An arginine projects from a helix near the C-terminus of the target, a DUF4351 domain-containing protein from Microcystis. Around it, two helical stretches offer a binder glutamates, a lysine and a small hydrophobic patch. Nothing was tested at the bench: all structures and effects on binding described here were computed.

Target sequence: MMTLSPELQSSLESKIKQFEEERTMPLISNMELRGRKIGEEIGELRGIERGKEIGVLEKSRDAIKTVLTVRFGQISSEIEEIIGKMTNPTILEELLKLAATANSLAEFRQSLARIQ

Starting nanobody (VHH): QVQLQESGGGLVQAGGSLRLSCAASGSSISNYDTNWYRQAPGKQREWVATMYINGNIMYASSVEGRFTLSRDNAKNTVYLQMNSLKPEDTAVYYCNLLLDDDNYWGQGTQVTVSS

Modelled complex:
């Protein structure tokens, strides 16, 4: 989750003030319309940042599965689900290194067993 | 040669409980990762739970908090305690022992959960 930067907040406040000075509409009605637009923009920015976090995790998980598949063949639903449950990017990075360097799928599974 | 026999399946009402057993012969269960898988009609076989050789236990998200894996080394038997059963738990349940290239499966036991 991220909030708007102070500079962006200040810029938005300035635009709202300028709009109010140039319009004949009541101030409360103009503030409602701008508040809805600002809320939509904040929601969009939070959605983009959330999507980046999810995308990094999914990319890491996909990389691990790809390396394992290339080196060892099919991946069990056990391994897929355990990797899919992980939300720590540092652990996923270590698992990617292990997927690339392990001597066997059994060695990789032993490391999964220790993560709890 | 390792052989596995599952038992304990049956028909149970939603919210009920069953305890599955997997009796092994031909080798000690303590030498293997012990797994449970299940397969519902028309679906792919899915992982349920594993007890690793080091004693650590992991569960699929769909059963965590409701199912408990255990074993009795003296009887060479693995158990799956299934509580708070749901209709979506209906499947044939398979016991599996895995170590490196050794991969042994039982014949399966049917679990049917009625609504």
């Amino acid at each position: 989750m991220m909030t708007l930067s102070p500079e962006l907040q200040s810029s938005l406040e300035s635009k709202i003030k300028q709009f109010e000075e140039e319009r004949t509409m009541p101030l409360i009605s103009n503030m409602e319309l701008r508040g809805r637009k600002i809320g939509e923009e904040i929601g969009e920015l939070r959605g983009i940042e959330r999507g980046k976090e999810i995308g990094v995790l999914e990319k890491s998980r996909d990389a691990i599965k790809t390396v394992l598949t290339v080196r060892f063949g099919q991946i069990s639903s056990e391994i897929e689900e355990i990797i899919g449950k992980m939300t720590n990017p540092t652990i996923l990075e270590e698992l990617l290194k292990l997927a690339a360097t392990a001597n066997s799928l059994a060695e990789f599974r032993q490391s999964l067993a220790r993560i709890q | 040669q390792v052989q596995l026999q599952e038992s304990g399946g049956g028909l149970v009402q939603a919210g009920g409980s069953l305890r599955l057993s997997c009796a092994a012969s031909g080798s000690s269960i303590s030498n293997y990762d012990t797994n449970w898988y299940r397969q519902a009609p028309g679906k792919q076989r899915e992982w349920v739970a594993t007890m690793y050789i080091n004693g650590n236990i992991m569960y699929a998200s769909s059963v965590e908090g409701r199912f408990t894996l255990s074993r009795d080394n003296a009887k060479n038997t693995v158990y799956l305690q299934m509580n708070s059963l749901k209709p979506e738990d209906t499947a044939v349940y398979y016991c599996n022992l895995l170590l490196d290239d050794d991969n042994y499966w039982g014949q399966g036991t049917q679990v049917t959960v009625s609504s």

Residues are numbered sequentially along each chain, not by antibody convention. In the starting model, binder D33 (CDR1) formed a salt bridge with that arginine, R109, and binder L98 (CDR3) lay against it. In CDR2, Y52 hydrogen-bonded to target E78, N56 and Y59 bonded to target A113 and K85 respectively, and M58 touched target I82. Framework residues W47, S61 and E64 lined the target helix from S77 to K85. Each round mutated the best design so far, called the reference.

## Round 1: positions 33 and 52

D33→S/Y52→F was predicted to weaken binding greatly. Serine lacks the charge that paired with target R109, and phenylalanine lacks the hydroxyl that bonded to target E78. The variant could not be placed reliably, and either loss may have contributed. The starting design remained the reference.

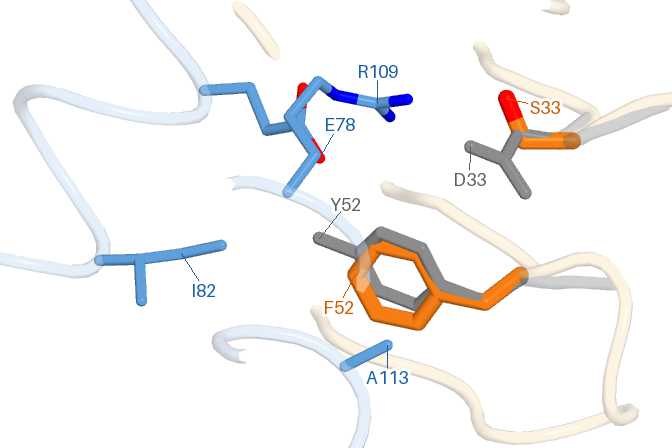
Y52→F/D33→S overlaid on the reference pose, with old side chains in gray, new ones in orange, and target E78, I82, R109 and A113 in blue. These views use one predicted model apiece and draw its polar contacts as dashes; some don't hold up in repeat predictions, and the text doesn't count them.

## Round 2: positions 50 and 100

With T50→H/D100→M, the modelled interface deteriorated sharply. T50 in CDR2 had only grazed target E78 and R109, as D100 in CDR3 had target A106. No dependable pose emerged, which such faint contacts do not explain, although histidine may have been too bulky there.

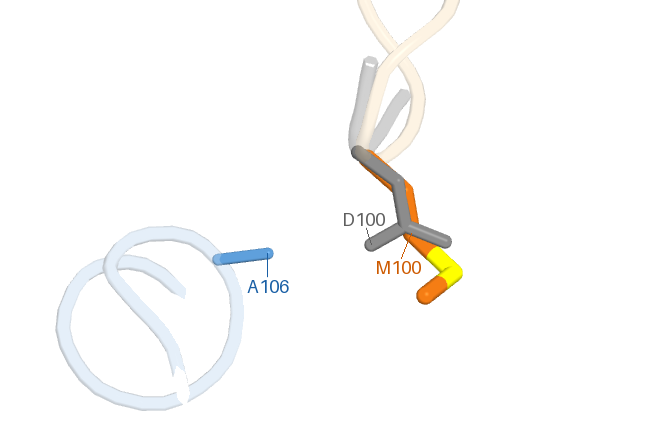
D100→M overlaid on the reference pose beside target A106.

## Round 3: positions 35 and 53

N35→Q/I53→V was predicted to stabilize the complex, and the variant became the reference. In CDR1, N35 had brushed target R109, and the longer glutamine also reached lightly to target E78. Neither isoleucine nor valine at CDR2 position 53 kept a steady contact. The extra reach may have helped, but the contacts changed too little to explain the gain or to credit either mutation.

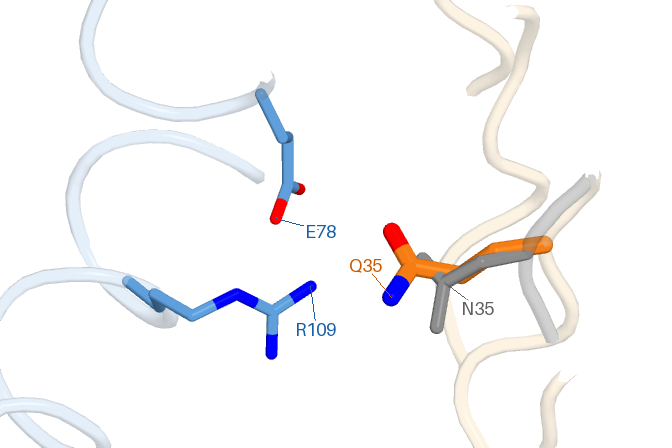
N35→Q with target E78 and R109.

## Round 4: positions 33 and 52

D33→Y/Y52→H was expected to hurt badly. A large neutral ring replaced the carboxylate facing target R109, while a smaller ring replaced the tyrosine spanning target E78 and A113. Lost charge and altered fit are plausible causes, though the binder's placement was too uncertain to tell.

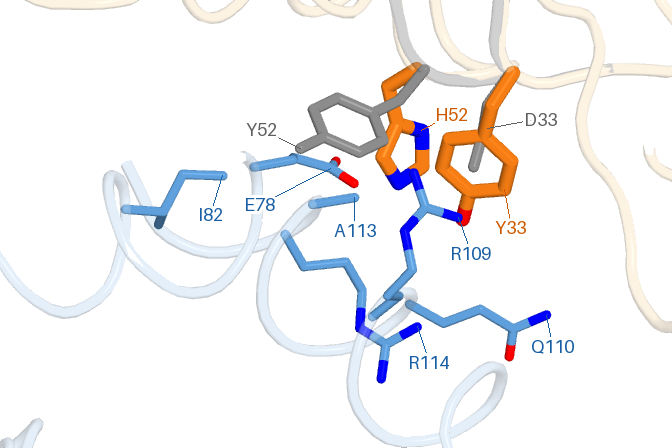
Y52→H/D33→Y overlaid on the reference pose among target E78, I82, R109 and A113.

## Round 5: positions 33 and 54

A large predicted destabilization followed D33→E/N54→V. In the reference, D33 paired with target R109, and N54 in CDR2 hydrogen-bonded to the backbone of target A113. Glutamate keeps the charge but is longer, and valine's side chain cannot hydrogen-bond. No credible pose remained, so an acid at position 33 was not sufficient on its own.

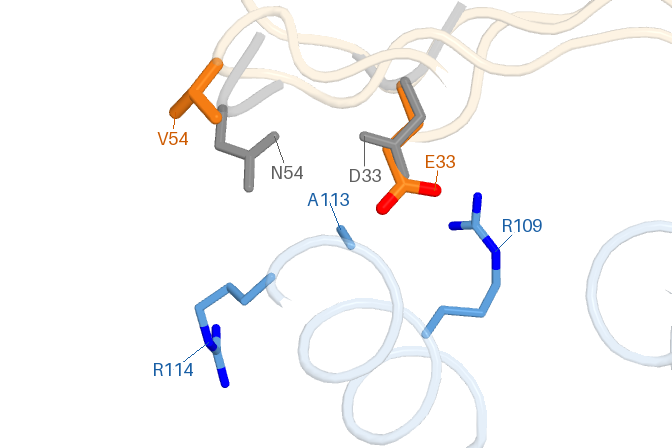
N54→V/D33→E overlaid on the reference pose near target R109, A113 and R114.

## Round 6: positions 56 and 58

N56→S/M58→F was predicted to weaken binding. Serine preserved the bond to the backbone of target A113 and rested on that residue, whereas N56 in the reference rested on target Q116. Phenylalanine kept methionine's contact with target I82 and added L112 and Q116, while binder T50 gained a hydrogen bond to target E78. These added contacts do not account for the decline, and the reference stayed unchanged.

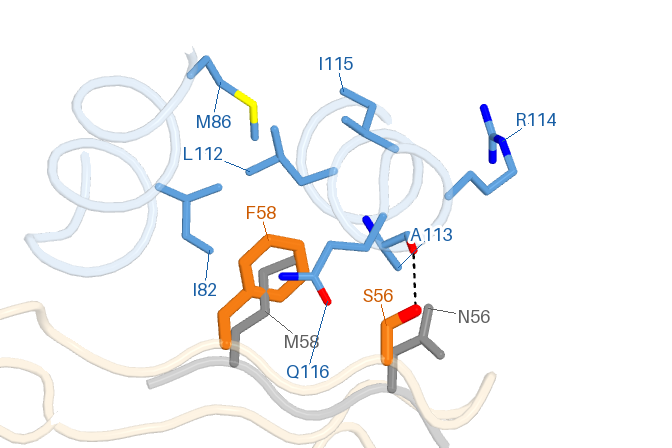
M58→F/N56→S with target I82, L112, A113 and Q116.

## Round 7: positions 54 and 56

The modelled interface deteriorated severely with N54→T/N56→S. Both asparagines had hydrogen-bonded to the backbone of target A113, and the variant had no trustworthy pose. Serine had made the bond from position 56 in round 6, so suspicion falls on the branched threonine or on changing both amides together.

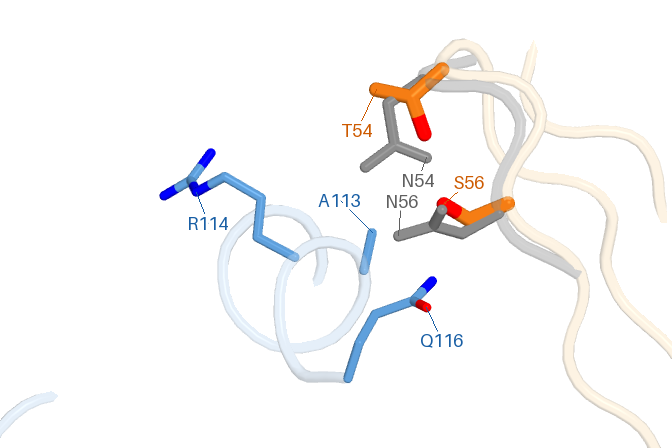
N56→S/N54→T overlaid on the reference pose near target A113, R114 and Q116.

## Round 8: positions 54 and 98

N54→E/L98→Y was predicted to destabilize the complex strongly. Glutamate lost the bond to the backbone of target A113 and only skimmed R114, while tyrosine lay against target R109 as leucine had. An amide can donate a hydrogen bond to a backbone carbonyl and a carboxylate cannot, which may explain part of the loss.

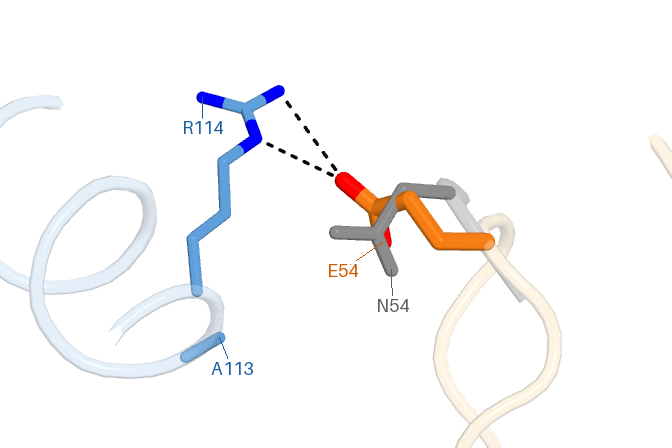
N54→E with target A113 and R114.

## Round 9: positions 56 and 98

N56→S/L98→Y was expected to hurt greatly. N56 had contacted target A113 and Q116, and L98 had leaned on target R109. Each mutation had allowed a defined pose in an earlier, unfavorable pairing, but together they did not. Their costs may have accumulated, though neither was tried alone.

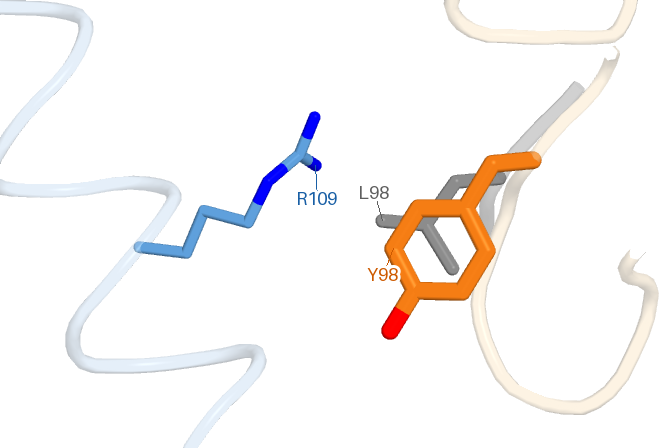
L98→Y beside target R109.

## Round 10: positions 33 and 52

Predicted binding weakened steeply with D33→Q/Y52→M. Glutamine can hydrogen-bond but cannot form aspartate's salt bridge with target R109. Methionine offers neither a hydroxyl for target E78 nor a flat ring to cover A113. With no reliable pose, these remain chemical inferences.

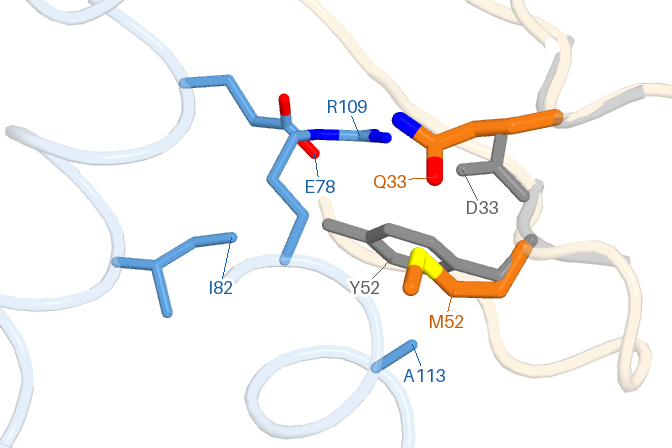
Y52→M/D33→Q overlaid on the reference pose among target E78, I82, R109 and A113.

## Round 11: positions 33 and 50

D33→S/T50→S was predicted to destabilize the complex. The salt bridge to target R109 became a hydrogen bond from S33, and S50 bonded to target E78, which threonine had scarcely reached. The binder could therefore still be placed without an acid at position 33, but the neutral bonds apparently did not make up for the charge pair.

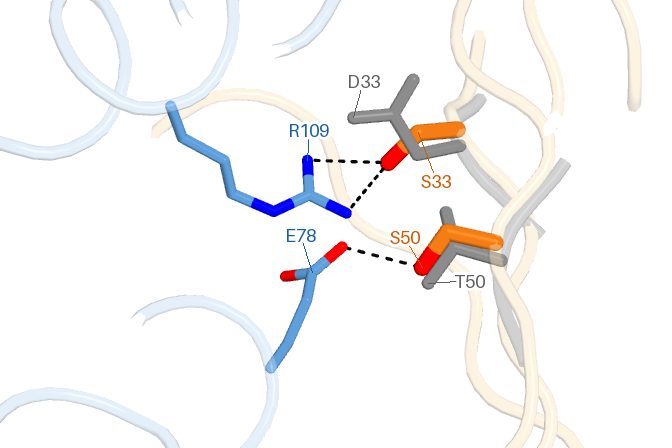
T50→S/D33→S with target E78 and R109.

## Round 12: positions 33 and 59

With D33→T/Y59→N, the modelled interface deteriorated drastically, and the pose became uncertain. Threonine removed the charge facing target R109. Y59 had bonded to target K85 through its own backbone, which asparagine could in principle also do. That makes position 33 the likelier cause, although the tyrosine ring may have supported the binder's fold.

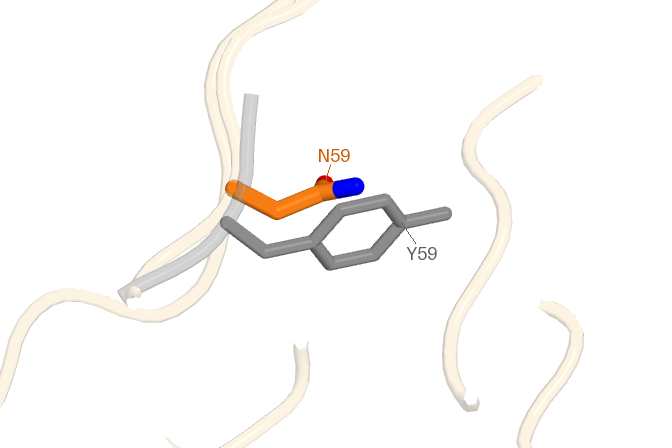
Y59→N, with no target residue near enough to be drawn.

## Round 13: positions 33 and 59

D33→H/Y59→H was predicted to weaken binding severely. The salt bridge to target R109 and the backbone bond to target K85 were again at stake, and no convincing pose was found. Histidine is mostly neutral and sometimes positive, so it was probably a poor partner for arginine.

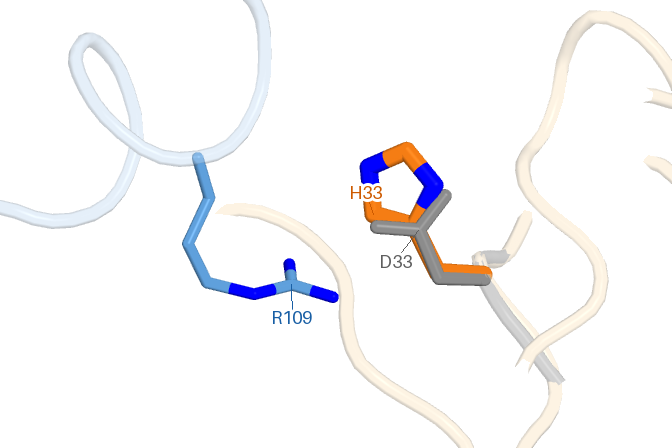
D33→H overlaid on the reference pose beside target R109.

## Round 14: positions 52 and 58

Y52→S/M58→F was expected to hurt substantially. Y52 had contacted target E78 and A113, and M58 target I82, but the variant could not be positioned with confidence, even with D33 intact. Because F58 had allowed a pose in round 6, losing the large ring at position 52 was the more probable cause.

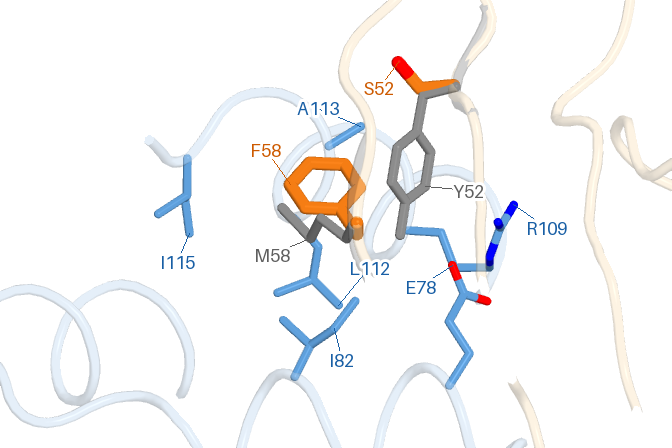
M58→F/Y52→S overlaid on the reference pose among target E78, I82, L112 and A113.

## Round 15: positions 33 and 52

D33→P/Y52→F brought a large predicted destabilization and left the pose unresolved. As in round 1, the groups that bonded to target R109 and E78 were both removed. Proline also restricts the backbone and may have distorted CDR1.

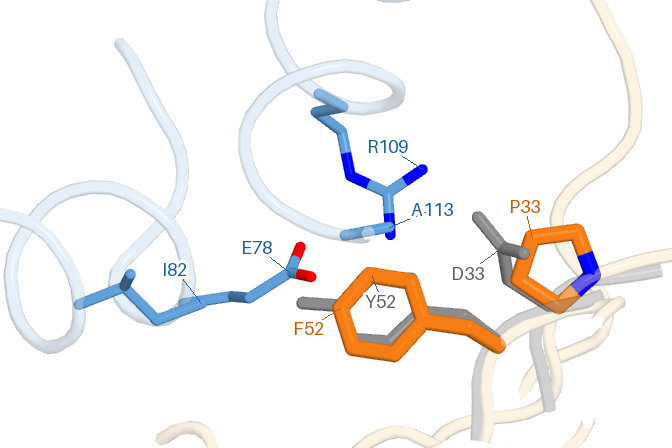
Y52→F/D33→P overlaid on the reference pose among target E78, I82, R109 and A113.

## Round 16: positions 54 and 58

The modelled interface deteriorated with N54→Q/M58→I. Glutamine lost the bond to the backbone of target A113 and found no lasting partner, while isoleucine kept methionine's contact with target I82. Elsewhere, binder W47 left target I82, Y52 lost its bond to target E78 and touched Q116, and N56 moved its bond from the backbone of target A113 to that of Q116. T50 gained a bond to target E78. Even these conservative mutations seem to have shifted how CDR2 sat.

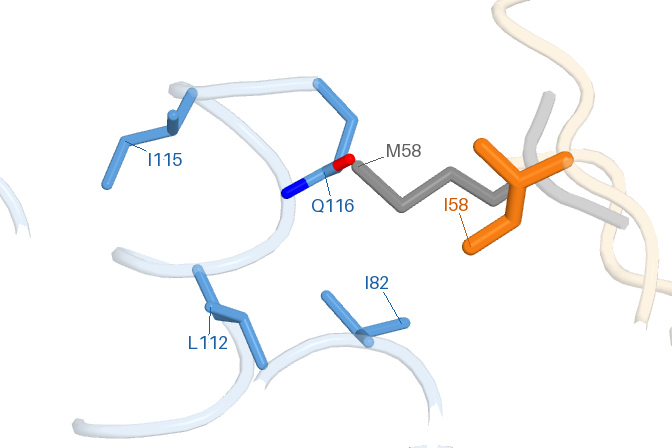
M58→I with target I82, L112, I115 and Q116.

## Round 17: positions 35 and 100

Q35→T/D100→G was predicted to weaken binding greatly. Threonine kept a faint contact with target R109 but no longer reached E78, and glycine gave up aspartate's slight contacts with target A106 and Q110. Binder T50 again bonded to target E78. Such small changes do not explain so large a drop, and the round 3 design remained the reference.

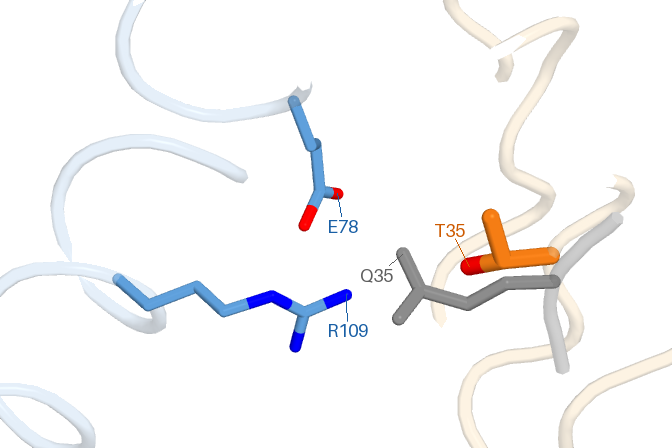
Q35→T with target E78 and R109.

## Round 18: positions 35 and 52

With Q35→V/Y52→W, the modelled interface improved, and both mutations were kept. Valine settled against target E78, which glutamine had only brushed. Tryptophan gave up tyrosine's bond to target E78 but covered R109 and L112 as well as A113. Binder T50 now bonded to target E78, D33 added a bond to target Q110, and M58 reached target I115. The broader ring plausibly fitted the helix better while T50 satisfied the glutamate, although neither mutation was isolated.

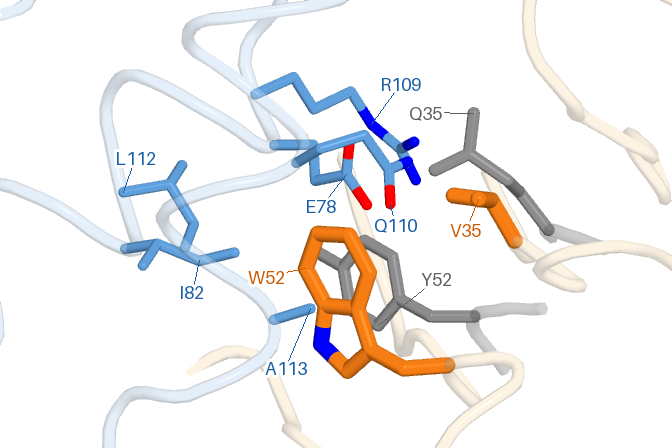
Y52→W/Q35→V with target E78, R109, Q110, L112 and A113.

The best design overall came from round 18 and carried N35→V/Y52→W/I53→V relative to the start. It was predicted to bind far better than the starting nanobody, with a confidently modelled interface.

Final sequence: QVQLQESGGGLVQAGGSLRLSCAASGSSISNYDTVWYRQAPGKQREWVATMWVNGNIMYASSVEGRFTLSRDNAKNTVYLQMNSLKPEDTAVYYCNLLLDDDNYWGQGTQVTVSS

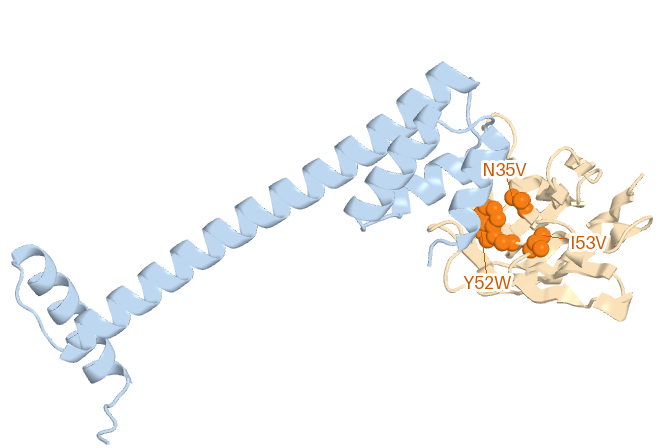
The whole final complex, with the target in pale blue, the binder in pale orange and the side chains that differ from the start as orange spheres.

## What this target wants

The predictions favor surrounding target R109 with an aspartate at binder position 33, a broad aromatic ring at 52 and a leucine at 98. Every variant that replaced D33 fared worse, though each carried a second mutation. Tryptophan at 52 did best, together with valine at 35 against target E78, so tyrosine's hydrogen bond was dispensable in that setting. The bond from binder T50 to target E78 also appeared in poorer designs and was no sign of improvement by itself.

In the rest of CDR2, the predictions favor asparagines at 54 and 56 for the backbone of target A113, and a flexible methionine at 58 over target I82 and I115. Binder W47, Y59, S61 and E64 held the other helix through packing, backbone hydrogen bonds and a salt bridge from E64 to target K85. Of these, only Y59 was varied.

On the evidence of paired mutations, the predictions argue against removing the charge at 33, shrinking the side chain at 52, exchanging either of those asparagines, or putting tyrosine at 98. Binder D100 also deserves caution despite its faint contacts, since both variants that replaced it were predicted to bind far more weakly.